Engineer: How does a nanobody hold a surface where exposed hydrophobic side chains lie among serines and an aspartate? It has to cover the greasy parts without leaving the polar groups short of partners. The target is shikimate kinase from Flaviflexus.

Target sequence: MIILVGPPGTGVRELVTILESRGRTTVDSDRLAEEREGMPLSDLAISGGPTRYAEAERDAALAALDSGADIVVLGSGALGNAEGDDQGAAVRSRIDHAIAAGATKVFLTAAPKQLLDRSGLNVPRSVAIGSPRSMYLTQLKSRSPLYEADAAVVDTTDGDWEALADQIETL

Starting nanobody: QLQLVESGGGLVQAGGSLRLSCTASGSAHGMGWFRQGPGKEREFVAYINLKSGRTYYADSVKGRFTISRDNAKNTLYLQMNSLKSEDTAVYYCAALINAAGGLLVWGKGTRVTVSS

Analyst: All structures and outcomes here come from computation, not from experiment. Numbering runs sequentially along each chain, without an antibody scheme. Each step is compared with the template, meaning the best design so far.

Engineer: Which is predicted to bind more strongly, L96F or the template?

Analyst: The template. The binder's Leu96 rests against the target's Ser42 and Ile46, and with phenylalanine there the complex cannot be modelled reliably. A larger, rigid ring may not fit where leucine does.

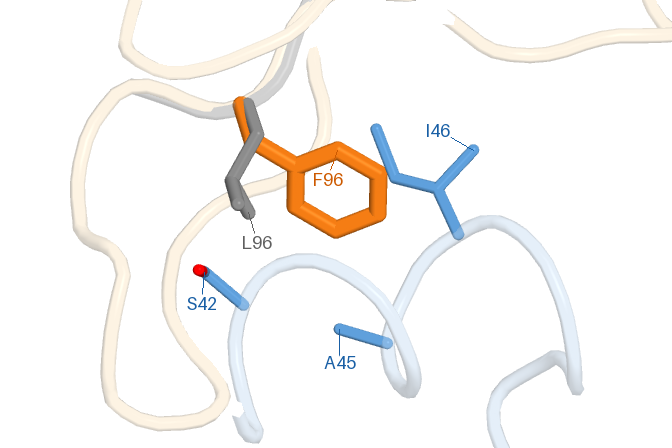
L96F laid onto the earlier pose, with the old side chain gray, the new one orange, and target Ser42, Ala45 and Ile46 blue. In every panel, a dashed line is a polar contact in that particular model; the discussion ignores those that don't recur across predictions.

Engineer: How would you characterise N49F?

Analyst: Severely impaired binding is predicted. The binder's Asn49 hydrogen-bonds to target Asp43, whereas the variant has no dependable pose. Phenylalanine offers that carboxylate no hydrogen-bond donor, which probably contributes.

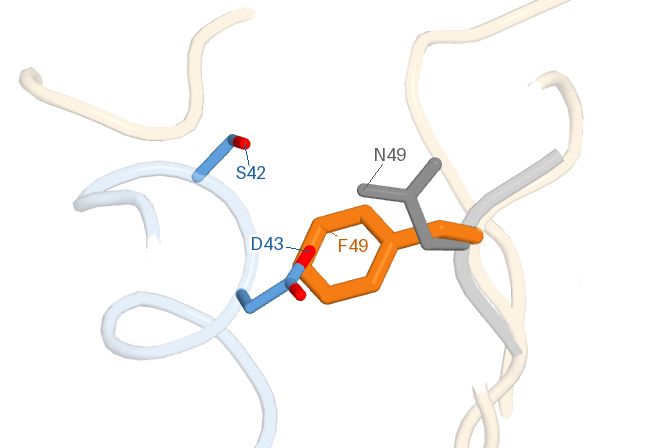
N49F laid onto the earlier pose, with target Ser42 and Asp43.

Engineer: Is G30S a gain or a loss?

Analyst: A large predicted loss. The binder's Gly30 has no consistent contact with the target, and the variant's placement is uncertain, so contacts don't explain it. Perhaps the loop needs a backbone shape that glycine allows.

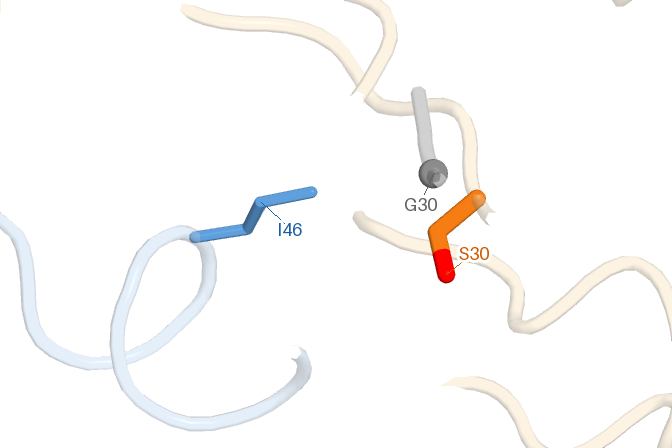
G30S, with target Ile46.

Engineer: Tighter or looser after L103Y?

Analyst: Much tighter, as modelled, and this becomes the template. The binder's Leu103 touches target Met135 and Tyr136, and tyrosine extends that reach to Leu121 and Pro132. The broad ring plausibly covers this hydrophobic patch better. The pose also shifts: binder His29 gains a hydrogen bond to target Ser42, binder Tyr47 loses its bond to target Asp43, and binder Leu96 leaves target Ile46.

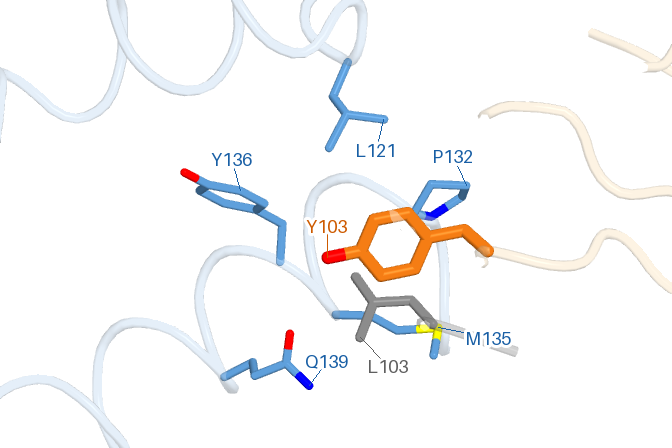
L103Y, with target Leu121, Pro132, Met135 and Tyr136.

Engineer: Is G101I an upgrade or a downgrade?

Analyst: A predicted upgrade, and it is carried forward. The binder's Gly101 makes no lasting contact, while isoleucine nestles against target Leu121, Pro132, Met135 and Tyr136. Binder Tyr103 gives up target Leu121 and Tyr136, meets Gly130 and Ser131, and hydrogen-bonds to the Gly130 backbone. Sharing the patch this way likely buries more nonpolar surface.

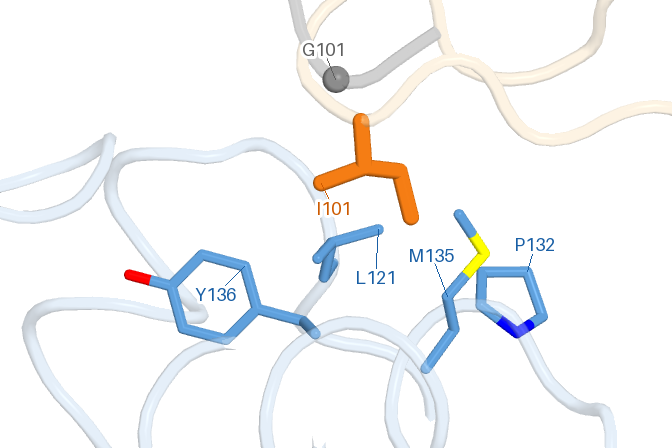
G101I, with target Leu121, Pro132, Met135 and Tyr136.

Engineer: How does Y103S rank against the template?

Analyst: The template is expected to bind more strongly. The binder's Tyr103 spans target Gly130, Ser131, Pro132 and Met135. Serine reaches only Pro132 and loses the backbone hydrogen bond, suggesting that a hydroxyl is no substitute for the whole ring.

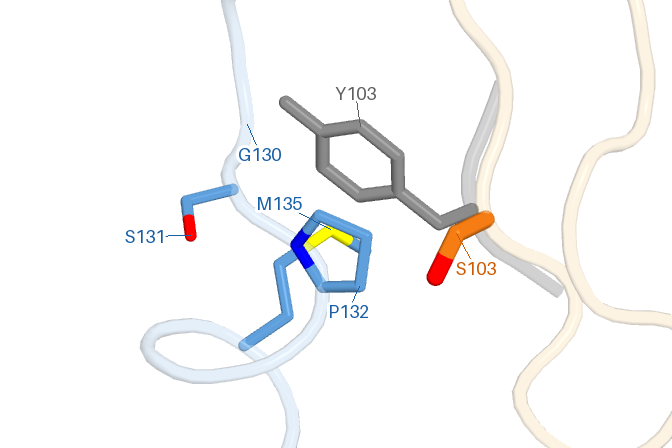
Y103S, with target Gly130, Ser131, Pro132 and Met135.

Engineer: What is the outcome of L104N?

Analyst: Impaired binding, by prediction. The binder's Leu104 lies against target Ile46, which asparagine only grazes. A polar amide is presumably a poor partner for that hydrocarbon side chain.

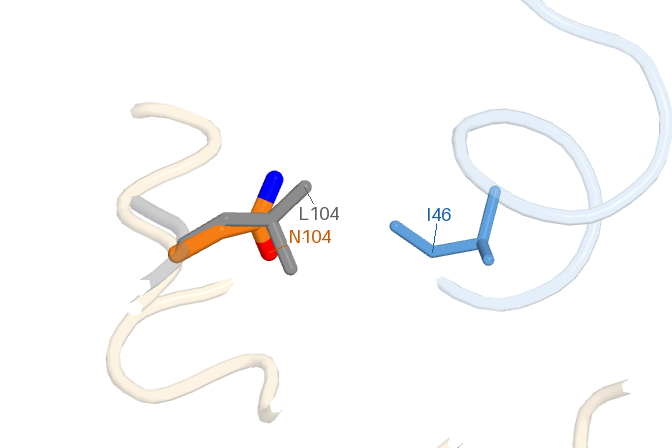
L104N, with target Ile46.

Engineer: Would you call N49R a gain or a loss?

Analyst: A heavy computed loss. Arginine trades binder Asn49's hydrogen bond to target Asp43 for a salt bridge, hydrogen-bonds to target Ser42 and touches Pro40. Binder Leu96 also regains target Ile46. These contacts look favorable and don't explain the result. Since phenylalanine fares badly too, the position may need a compact polar residue.

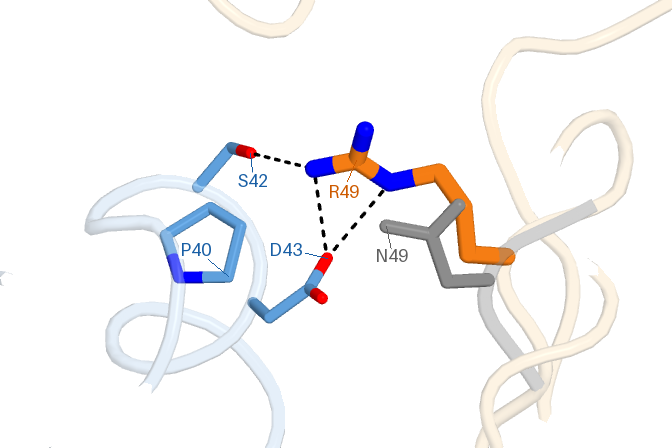
N49R, with target Pro40, Ser42 and Asp43.

Engineer: Does Y103P come out tighter or looser?

Analyst: Looser, in the prediction. Proline keeps target Pro132 and Met135 but lacks the tyrosine's contacts with Gly130 and Ser131, hydrogen bond included. Binder Ile101 also loses target Pro132 and Tyr136. As with serine, reach seems to matter, and proline may additionally bend the loop.

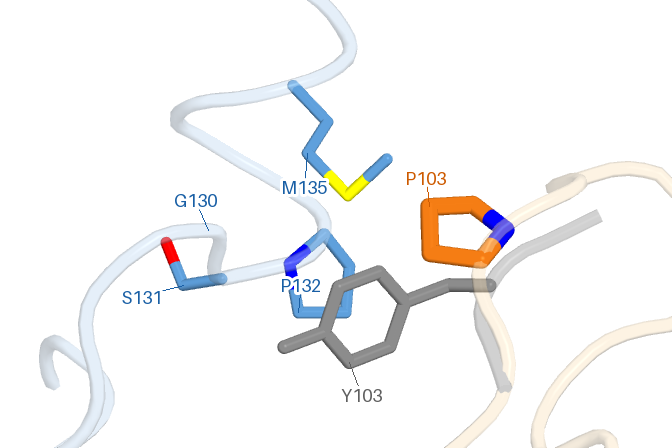
Y103P, with target Gly130, Ser131, Pro132 and Met135.

Engineer: Should Y56N count as an upgrade or a downgrade?

Analyst: A steep predicted downgrade. The binder's Tyr56 lies across target Met39, Asp43 and Ser47 and hydrogen-bonds to Asp43. With asparagine, no trustworthy arrangement emerges. It is probably too short to supply both the packing and the bond.

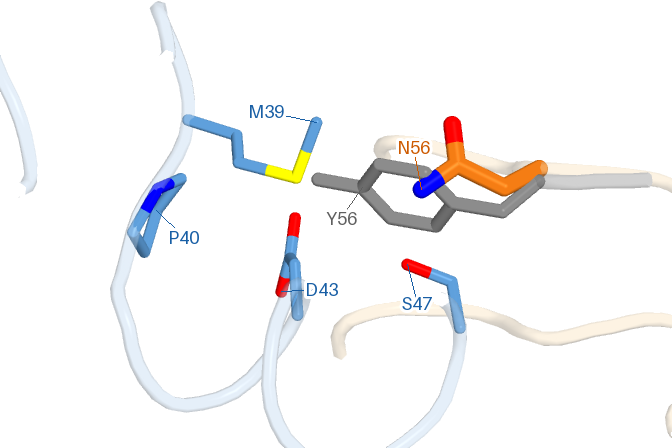
Y56N, with target Met39, Pro40, Asp43 and Ser47.

Engineer: Which ranks higher, I97P or the template?

Analyst: The template has the stronger predicted binding. The binder's Ile97 only brushes target Pro132 at this stage, and proline makes no consistent contact. So little is lost directly that proline's restricted backbone may be the cause.

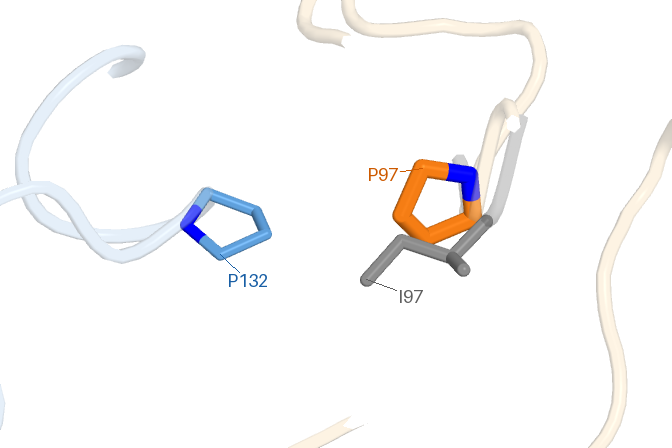
I97P, with target Pro132.

Engineer: How would you describe the effect of N98W?

Analyst: Predicted binding is essentially unchanged, so the template stays. The binder's Asn98 touches target Leu121. Tryptophan adds Ser119, Pro132 and Tyr136, with a hydrogen bond to the Ser119 backbone, and binder Leu96 regains target Ile46. However, binder Tyr103 loses its bond and packing with target Gly130, so the changes may cancel.

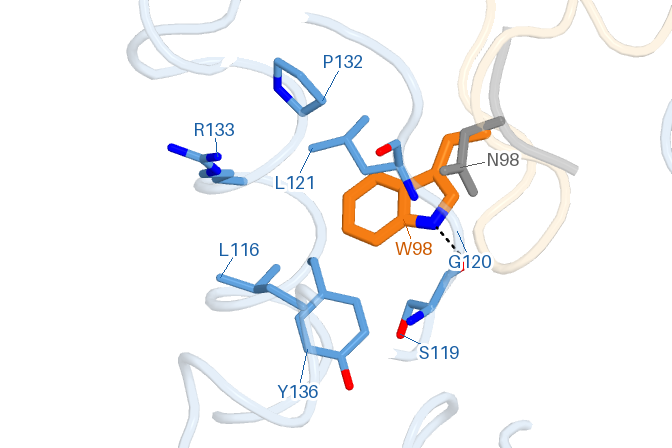
N98W, with target Ser119, Leu121, Pro132 and Tyr136.

Engineer: Gain or loss for A99T?

Analyst: A predicted gain, giving a new template. The binder's Ala99 hardly reaches target Ser42, while threonine settles against it, plausibly filling a small gap. The gain comes even though binder Tyr103 loses its hydrogen bond and packing with target Gly130, so that bond appears dispensable.

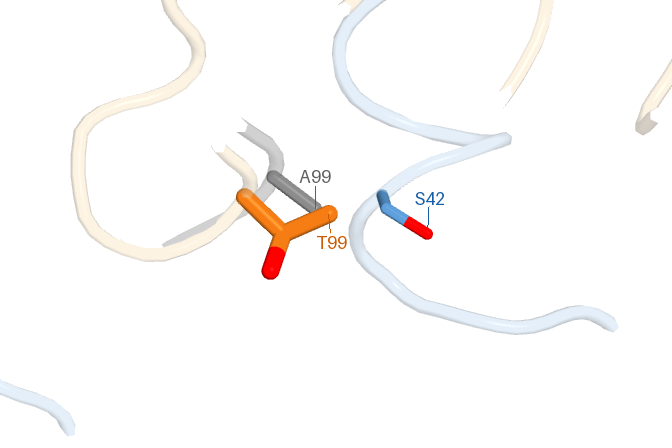
A99T, with target Ser42.

Engineer: Tighter or looser with A100T?

Analyst: Neither, as computed, and alanine stays. The binder's Ala100 skims target Pro8 and Ser119. Threonine presses against both, adds Tyr136 and hydrogen-bonds to the Ser119 backbone. Binder Asn98, which bonds to that backbone in the current template, lets go, so one bond may simply replace another.

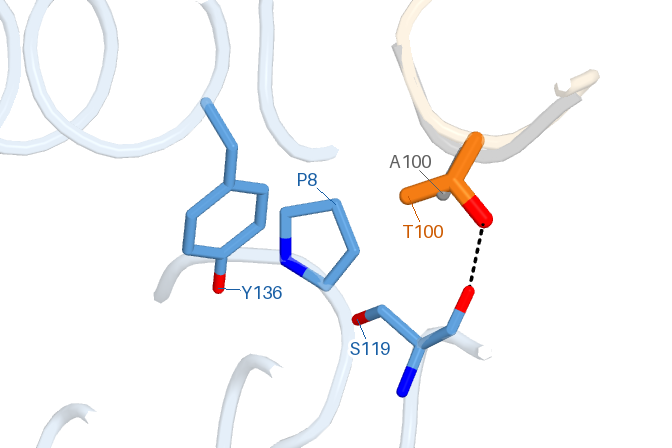
A100T, with target Pro8, Ser119 and Tyr136.

Engineer: Is T99G a move up or down from the template?

Analyst: A major predicted downgrade. Glycine loses binder Thr99's contact with target Ser42, and binder Asn98 parts from target Leu121, although binder His29 gains a hydrogen bond to target Ser42. Threonine, alanine and glycine make progressively less contact here, and glycine may also make the loop too flexible.

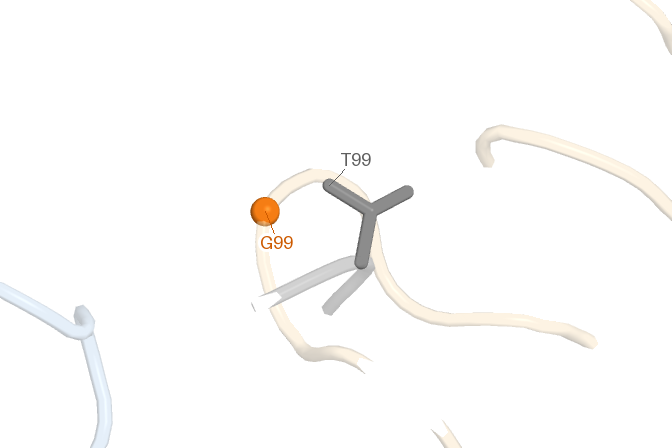
T99G with the old binder laid onto the new pose, and no target residue near enough to draw.

Engineer: Which design ranks best overall?

Analyst: The one carrying A99T/G101I/L103Y. Its predicted binding is far better than the start's, and its interface is modelled with confidence.

Final nanobody: QLQLVESGGGLVQAGGSLRLSCTASGSAHGMGWFRQGPGKEREFVAYINLKSGRTYYADSVKGRFTISRDNAKNTLYLQMNSLKSEDTAVYYCAALINTAIGYLVWGKGTRVTVSS

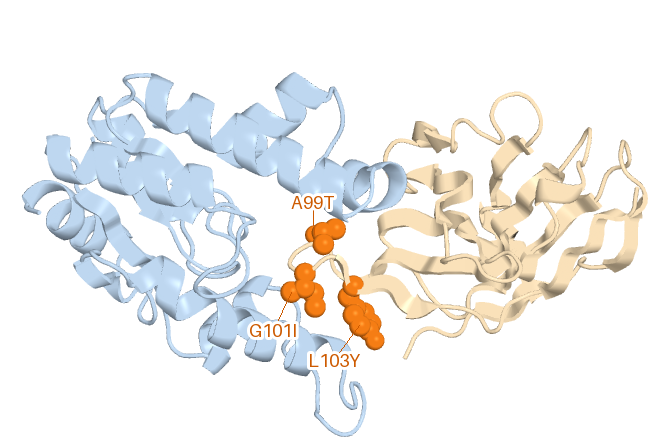
The final complex, with the target pale blue, the binder pale orange, and the A99T/G101I/L103Y side chains as orange spheres.

Engineer: So what does this target want from a binder?

Analyst: The predictions favor gripping two regions. In the first, target Asp43 takes hydrogen bonds from the binder's compact Asn49 and long, aromatic Tyr56. Target Ile46 is covered by binder Phe34, Phe44, Tyr47 and Leu104, though only Leu104 is tested by substitution. Target Ser42 suits a modest side chain such as binder Thr99.

In the second, the target's Leu121, Pro132, Met135 and Tyr136 favor hydrophobic cover, shared between a branched aliphatic residue at binder position 101 and an aromatic ring at 103.

On the binder, the predictions disfavor bulk at 49, even with a complementary charge, and short polar residues at 56, 103 or 104. They also argue against phenylalanine at 96, proline at 97 or 103, serine at 30 and glycine at 99. Larger side chains at 98 and 100 add contacts without a clear benefit, so weigh each new contact against what its neighbors give up.